Target, translation elongation factor EFTu-like domain-containing protein (possibly a single domain of it): MAGEERVGIVTHYYGDLSVAAVRMESGSLRVGDTIRILGHTSDIRQRVESMQIERQPVSEASAGQEIGLKVTEHAREGDVVYKVPA

Starting nanobody, numbered sequentially rather than by an antibody scheme: QLQLVESGGGLVQAGGSLRLSCTASGSVHGMGWFRQGPGKEREFVAYIIWSSGNTYYADSVKGRFTISRDNAKNTLYLQMNSLKSEDTAVYYCAASQLSEYDVSQVWGKGTRVTVSS

Co-folded model of the target and the binder:
Amino acid sequence: MAGEERVGIVTHYYGDLSVAAVRMESGSLRVGDTIRILGHTSDIRQRVESMQIERQPVSEASAGQEIGLKVTEHAREGDVVYKVPA
Amino acid sequence: QLQLVESGGGLVQAGGSLRLSCTASGSVHGMGWFRQGPGKEREFVAYIIWSSGNTYYADSVKGRFTISRDNAKNTLYLQMNSLKSEDTAVYYCAASQLSEYDVSQVWGKGTRVTVSS
Repeated sequence: MAGEERVGIVTHYYGDLSVAAVRMESGSLRVGDTIRILGHTSDIRQRVESMQIERQPVSEASAGQEIGLKVTEHAREGDVVYKVPA
Repeated sequence: QLQLVESGGGLVQAGGSLRLSCTASGSVHGMGWFRQGPGKEREFVAYIIWSSGNTYYADSVKGRFTISRDNAKNTLYLQMNSLKSEDTAVYYCAASQLSEYDVSQVWGKGTRVTVSS
């Protein structure tokens, strides 16, 4: 995928909250970034509107952190999160 | 509070093998390994979802490293084969725990792996 950077993987989905748990593998995400969440049944393109770590809102996340990411559609365990260049 | 105890780091020649272990003191949703080489950013190595056993690997280690778990011992393993000098790093065990509304993470202290040429 041209220009898209793999940054993490979805490890769980909280349906009532529309939040995906994402394990950050590499790079970083900031509120306002454009991302793509891609799996067998998922192809979600969205901006990062909000993230949380340990129940606290954050504006940035980096490799090694596991985050709660607000998502616009149902994500699934194993979906890959890509950062789309501006 | 969840605790992670790592072991298995050391000095090894290029082409050699090493096995890392990490034991968790309580329930986890998933566990994995990250590493940080000299002057580099922390980088993902491998991860396993505890209930499903599904595994995920960084491209740089696929075919050389194998992540596995022993449910009875609550222990994560990383078998590292065909080691290269670029694998030199401090390797960190990481674990995630799910709550009803959030995910939390815990880190081990790290274990140093040095691959000599």

All structures and outcomes below are computed predictions, with nothing measured in the laboratory.

## Variant 1: Ser104Asn

Predicted affinity after Ser104Asn in the binder stands below that of the starting design, which remains the reference. The substitution exchanges a small hydroxyl side chain for a longer amide. Neither design is placed reliably on the target, so contacts cannot explain the decline.

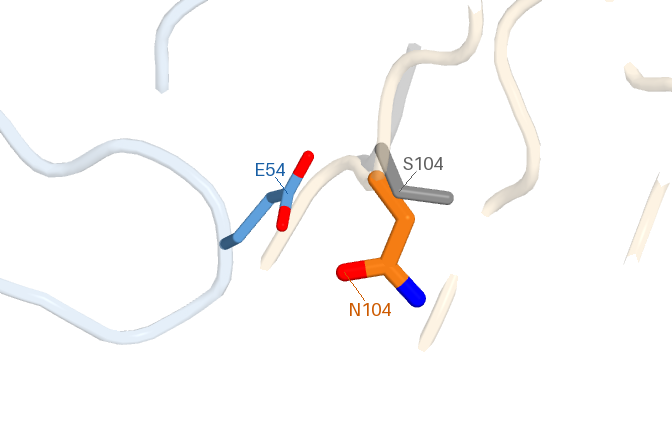
Ser104Asn and target Glu54, with the old side chain in gray, the new one in orange and the target in blue. Dashes in these pictures mark polar contacts in a single prediction; the text counts only contacts that most of the models share.

## Variant 2: Ser52Val and Asp102Tyr

Following Ser52Val and Asp102Tyr, the target is expected to be bound about as well as by the reference. The pair adds hydrophobic surface and removes a negative charge, but the binding mode remains uncertain. Neither substitution is kept.

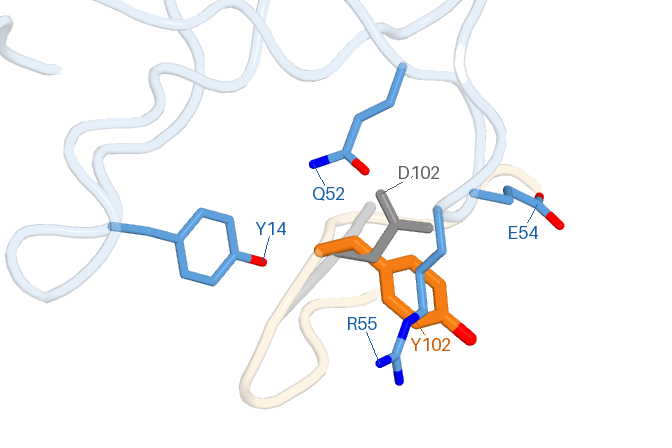
Asp102Tyr with target Tyr14, Gln52, Glu54 and Arg55.

## Variant 3: Ser99Arg

Ser99Arg is predicted to be affinity-enhancing. The binder now adopts a defined position, in which Arg99, in its third complementarity-determining region (CDR3), forms a salt bridge with target Glu54 and a backbone hydrogen bond to target Tyr14. Serine could also supply that backbone bond, so the long, positively charged side chain probably accounts for the gain. This variant becomes the reference.

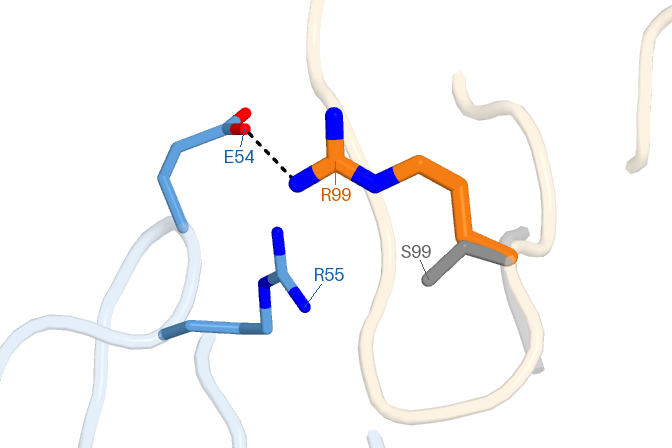
Ser99Arg with target Glu54 and Arg55.

## Variant 4: Arg99Asp and Val103Ile

Computed affinity after Arg99Asp and Val103Ile stands below that of the reference. Beforehand, binder Arg99 pairs with target Glu54, and Val103 rests against target Tyr14 and Glu66; afterwards, no dependable arrangement emerges. Charge reversal plausibly turns attraction to Glu54 into repulsion, although its effect cannot be separated from that of the larger isoleucine. The reference is unchanged.

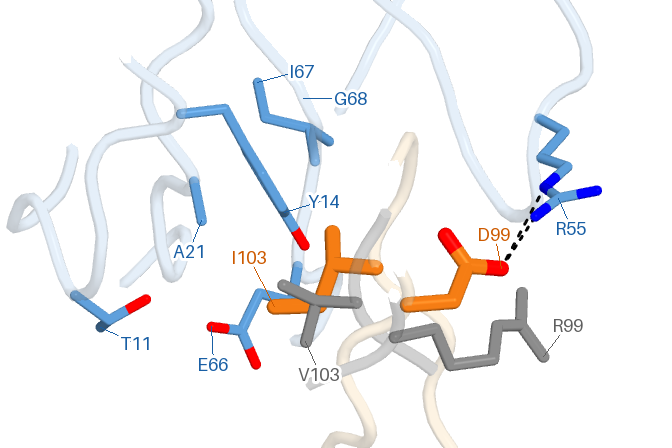
Arg99Asp and Val103Ile with target residues including Tyr14, Ala21, Arg55 and Glu66.

## Variant 5: Asp102Gly and Val103Ile

Following Asp102Gly and Val103Ile, the target is predicted to be bound far worse than by the reference. Binder Asp102 lies near the like charge of target Glu54, yet packs against Glu54 and Arg55, hydrogen-bonds to the Arg55 backbone and uses its own backbone to bond with target Tyr14. The variant has no settled binding mode and is discarded. Glycine may cost more in packing and loop rigidity than it saves in repulsion, though Val103Ile could also contribute.

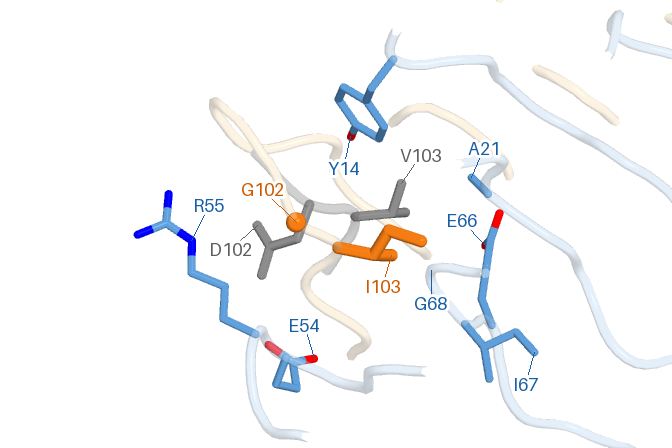
Asp102Gly and Val103Ile with target residues including Tyr14, Glu54, Arg55 and Glu66.

## Variant 6: Ile49Arg and Leu98Phe

Together, Ile49Arg and Leu98Phe are modelled as strongly affinity-reducing. In the reference, Ile49, in the CDR2 region, contacts target Thr11 and Glu77, while Leu98 in CDR3 leans on target His12. The variant cannot be positioned with confidence. A rigid phenyl ring may fit poorly beside His12, or arginine may be unsuitable in this context. The pair is not retained.

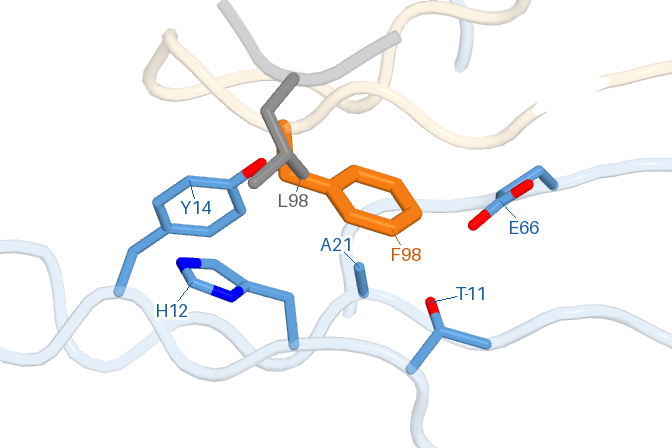
Leu98Phe with target Thr11, His12, Tyr14, Ala21 and Glu66.

## Variant 7: Gly30Tyr and Ile49Arg

Predicted affinity after Gly30Tyr and Ile49Arg stands far above that of the reference. Gly30, in CDR1, has no persistent target contact, whereas Tyr30 lies against target Thr11 and Glu77 and hydrogen-bonds to the latter. Arg49 gives up isoleucine's contact with Thr11 but keeps the packing against Glu77 and adds a salt bridge to it. The two side chains appear to complement the same carboxylate, so the credit belongs to the pair.

Elsewhere, binder Val103 gains contact with target Ala21. Binder Ser52 and Ser96 lose hydrogen bonds to target Glu77 and Glu66, respectively, and Tyr56 leaves target Gly78. Both substitutions enter the reference.

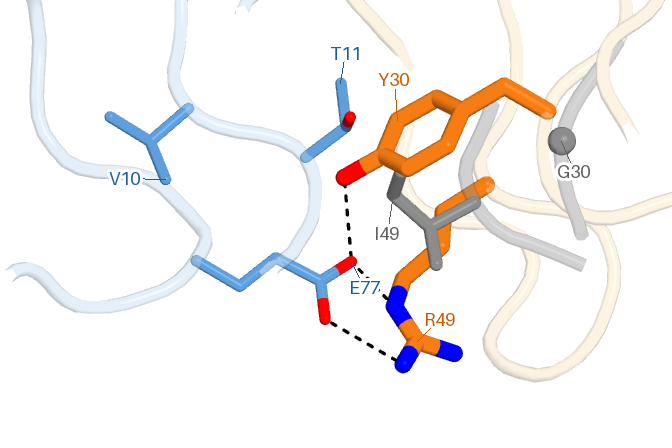
Gly30Tyr and Ile49Arg with target Val10, Thr11 and Glu77.

## Variant 8: Leu98Tyr

Following Leu98Tyr, the target is expected to be bound far worse than by the reference. Tyrosine preserves leucine's contact with target His12 and adds packing and hydrogen bonds with target Thr11 and Glu66. Binder Ser96 and Gln105 also gain hydrogen bonds. However, binder His29 loses its bond to the Thr11 backbone, and Val103 separates from target Tyr14 and Ala21. The bulky ring seems to disturb neighboring interactions worth more than those it creates. Leu98 stays.

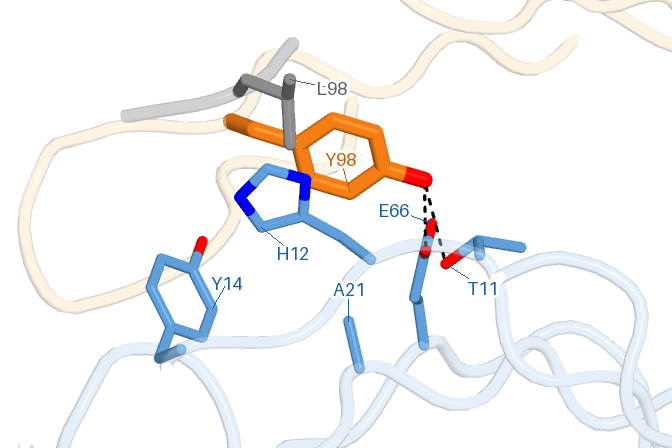
Leu98Tyr with target Thr11, His12, Tyr14, Ala21 and Glu66.

## Variant 9: His29Tyr and Tyr30Gly

The combination of His29Tyr and Tyr30Gly is computed to be strongly affinity-reducing. In the reference, His29 hydrogen-bonds to the backbone of target Thr11, and Tyr30 engages target Thr11 and Glu77. With tyrosine effectively moved one position earlier, the complex is no longer well defined. This suggests that a ring at position 29 cannot replace the original pair, which is kept.

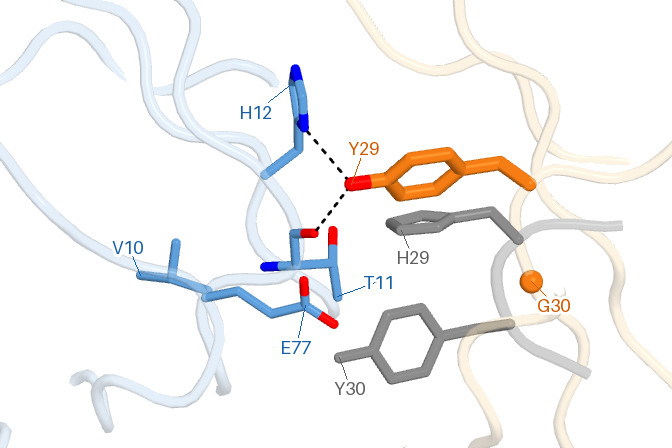
His29Tyr and Tyr30Gly with target Val10, Thr11, His12 and Glu77.

## Variant 10: Tyr30Asn and Tyr56Ala

Modelled affinity after Tyr30Asn and Tyr56Ala stands far below that of the reference. The substitutions remove the rings that cover target Thr11 and Glu77 (from position 30) and target Ile9 (from position 56), and the binder's placement becomes uncertain. Asparagine can still donate hydrogen bonds, so lost reach and packing at either site are likely causes. Both tyrosines remain.

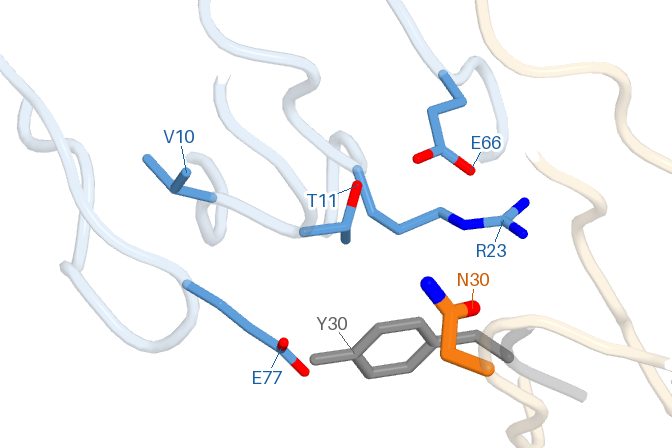
Tyr30Asn with target Val10, Thr11, Arg23, Glu66 and Glu77.

## Variant 11: Ser96Thr and Val103Ile

Following Ser96Thr and Val103Ile, the target is predicted to be bound better than by the reference. Ser96, near the start of CDR3, only grazes target Arg23 and Glu66, whereas Thr96 packs against Glu66. Ile103 keeps valine's contacts with target Ala21 and Glu66 but not Tyr14. Binder His29 gains packing against target Thr11, and Gln105 trades contact with target Gln65 for a hydrogen bond to the target Gly64 backbone.

Each substitution adds one carbon, which may fill space around Glu66, although neither is tested alone. The result also suggests that the partners of Val103Ile drive the losses in variants 4 and 5. This variant becomes the reference.

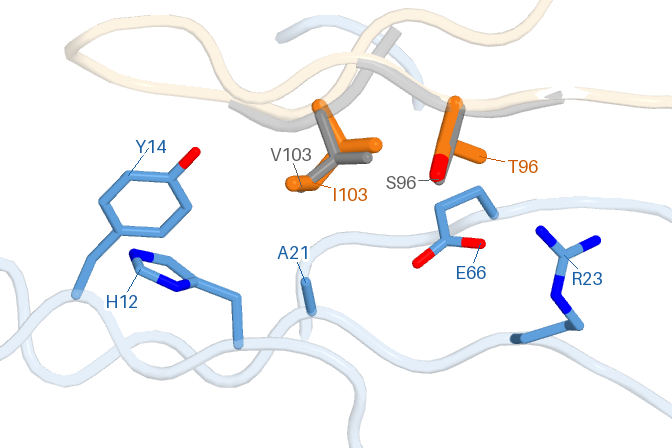
Ser96Thr and Val103Ile with target His12, Tyr14, Ala21, Arg23 and Glu66.

## Variant 12: Arg99Ser and Tyr101Asp

Arg99Ser with Tyr101Asp is predicted to be strongly affinity-reducing. Serine cannot reproduce the salt bridge from Arg99 to target Glu54, and aspartate lacks the ring that Tyr101 lays against target Leu17 and Arg55. No reliable complex results, so any attraction between Asp101 and Arg55 apparently fails to compensate. Neither substitution is adopted.

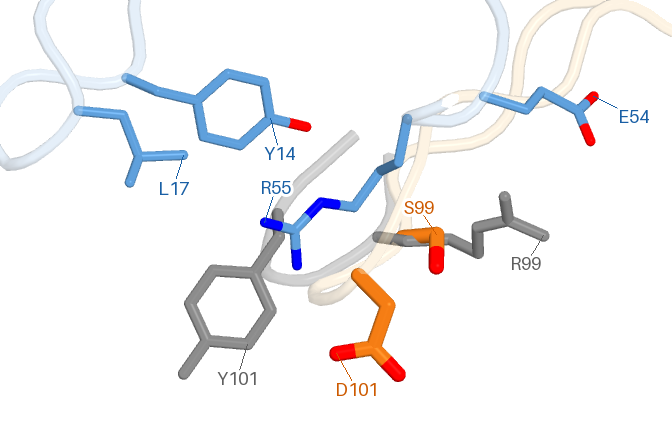
Arg99Ser and Tyr101Asp, overlaid on the reference pose, with target Tyr14, Leu17, Glu54 and Arg55.

## Variant 13: Tyr30Ser and Thr96Ser

Expected affinity after Tyr30Ser and Thr96Ser stands far below that of the reference. Serines replace side chains that contact target Thr11 and Glu77 (Tyr30) and target Glu66 (Thr96), leaving the binding mode unresolved. Because earlier references form a defined complex with Ser96, loss of the tyrosine is probably the larger factor. The reference is retained.

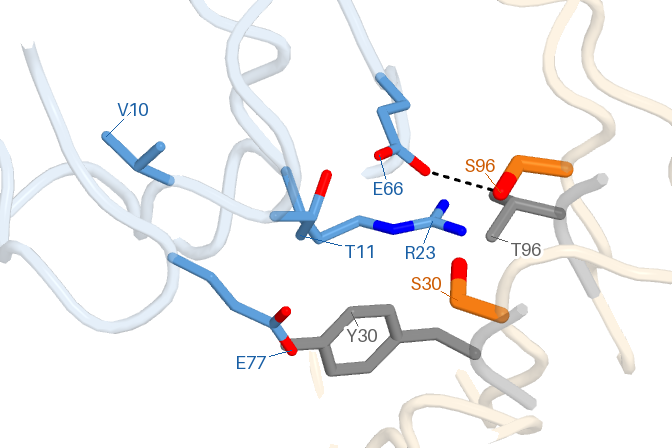
Tyr30Ser and Thr96Ser with target Val10, Thr11, Arg23, Glu66 and Glu77.

## Variant 14: Tyr30Asn and Leu98Ile

Following Tyr30Asn and Leu98Ile, the target is expected to be bound far worse than by the reference. Asparagine again removes the ring facing target Thr11 and Glu77, while isoleucine moves the branch point of the side chain that meets target His12. The variant lacks a clear orientation and is set aside. The loss fits a need for tyrosine at position 30, but leaves tolerance of Ile98 undetermined.

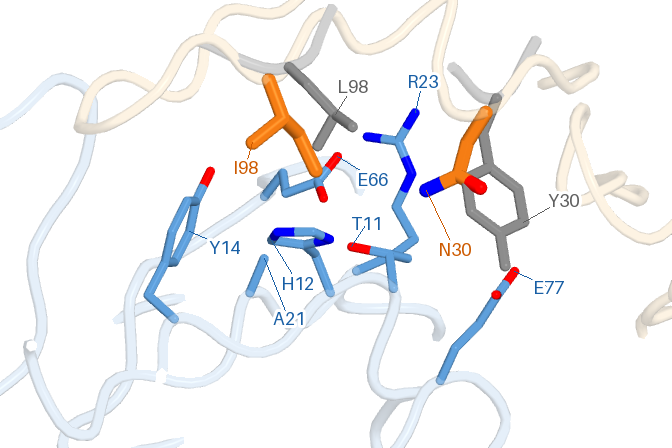
Tyr30Asn and Leu98Ile with target residues including Thr11, His12, Glu66 and Glu77.

## Variant 15: Arg49Tyr

Arg49Tyr is modelled as strongly affinity-reducing. Binder Arg49 lies along target Glu77 and forms a salt bridge with it, whereas the tyrosine variant finds no convincing placement. This single substitution isolates position 49 and suggests that bulk and a hydroxyl group cannot stand in for a flexible, positively charged side chain. Arg49 is kept.

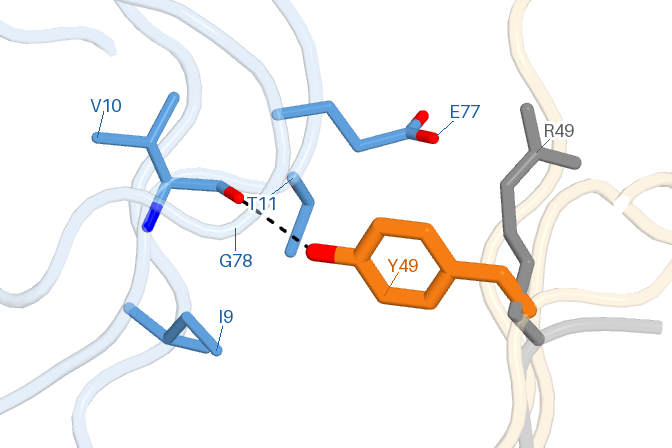
Arg49Tyr with target Ile9, Val10, Thr11, Glu77 and Gly78.

## Variant 16: Arg49Pro and Tyr56Arg

Computed affinity after Arg49Pro and Tyr56Arg stands far below that of the reference. Proline removes the charge paired with target Glu77 and may distort the binder's backbone. Arginine at position 56 puts a charge where an aromatic ring meets hydrophobic target Ile9. Either could explain why the complex becomes poorly defined, and neither is carried forward.

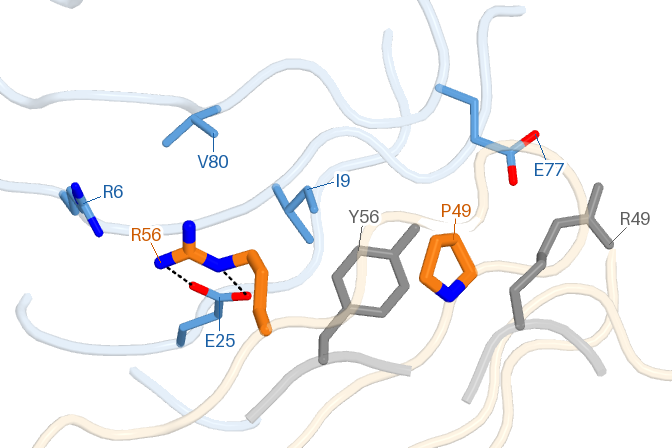
Arg49Pro and Tyr56Arg with target Arg6, Ile9, Glu25, Glu77 and Val80.

## Variant 17: Arg99Leu and Gln105Asn

Following Arg99Leu and Gln105Asn, the target is predicted to be bound far worse than by the reference. Leu99 keeps the backbone hydrogen bond to target Tyr14 but loses the salt bridge to target Glu54. The shorter Asn105 retains bonds to target Glu54 and Glu66, adds a further bond to Glu54 and packing against Glu66, and loses the bond to the target Gly64 backbone.

Binder His29 and Tyr101 lose packing against target Thr11 and Arg55, respectively. Binder Asp102 gains a bond to the Arg55 backbone but approaches the like charge of Glu54. Leaving that glutamate without its positive partner is a plausible cause, though neither substitution is isolated. The reference is unchanged.

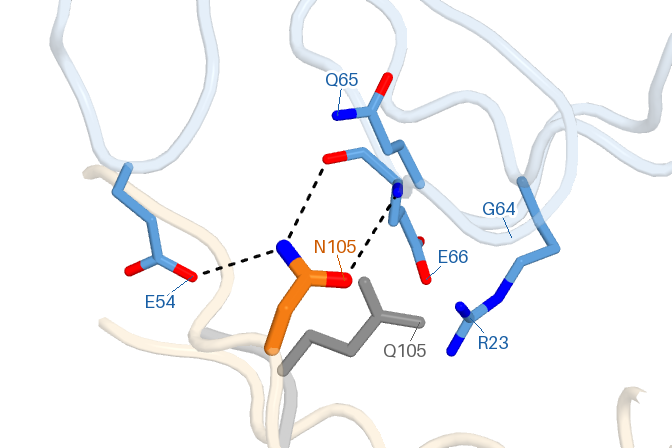
Gln105Asn with target Arg23, Glu54, Gly64, Gln65 and Glu66.

## Final design and target preferences

Variant 11 is the best design overall, carrying Gly30Tyr, Ile49Arg, Ser96Thr, Ser99Arg and Val103Ile. Its predicted affinity is far above that of the starting nanobody, and its interface is modelled with moderate confidence.

Final sequence: QLQLVESGGGLVQAGGSLRLSCTASGSVHYMGWFRQGPGKEREFVAYIRWSSGNTYYADSVKGRFTISRDNAKNTLYLQMNSLKSEDTAVYYCAATQLREYDISQVWGKGTRVTVSS

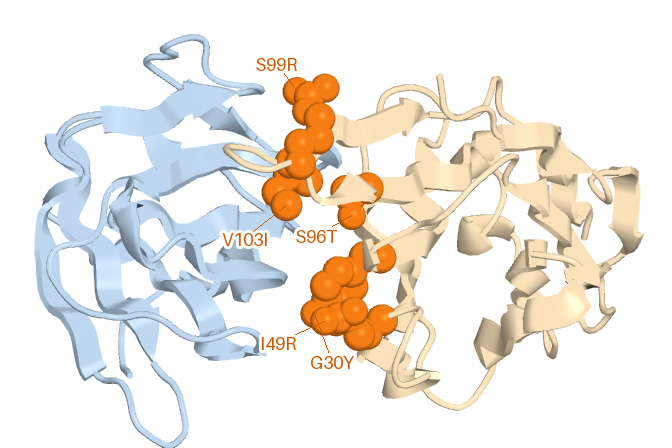
The final complex, with the target in pale blue, the binder in pale orange and side chains that differ from the start as orange spheres.

The predictions favor arginines at binder positions 49 and 99, opposite target Glu77 and Glu54, and each is supported by a single-substitution variant. They also favor tyrosine at position 30, where it can cover target Thr11 and hydrogen-bond to Glu77, although that evidence comes from paired substitutions. Moderately sized, branched side chains suit the surface around target His12, Ala21 and Glu66: leucine at binder position 98, and threonine at 96 together with isoleucine at 103.

Binder His29, Tyr56, Tyr101, Asp102 and Gln105 supply packing or hydrogen bonds that appear worth preserving, though none is varied alone. The binder's framework aromatics Phe34, Phe44, Tyr47 and Trp107 extend the interface across target Ile9, Arg23, Glu25 and Gly64, but remain untested.

The predictions disfavor designs that remove either arginine, shrink Tyr30 or place an aromatic ring at position 98, even when new hydrogen bonds form in exchange.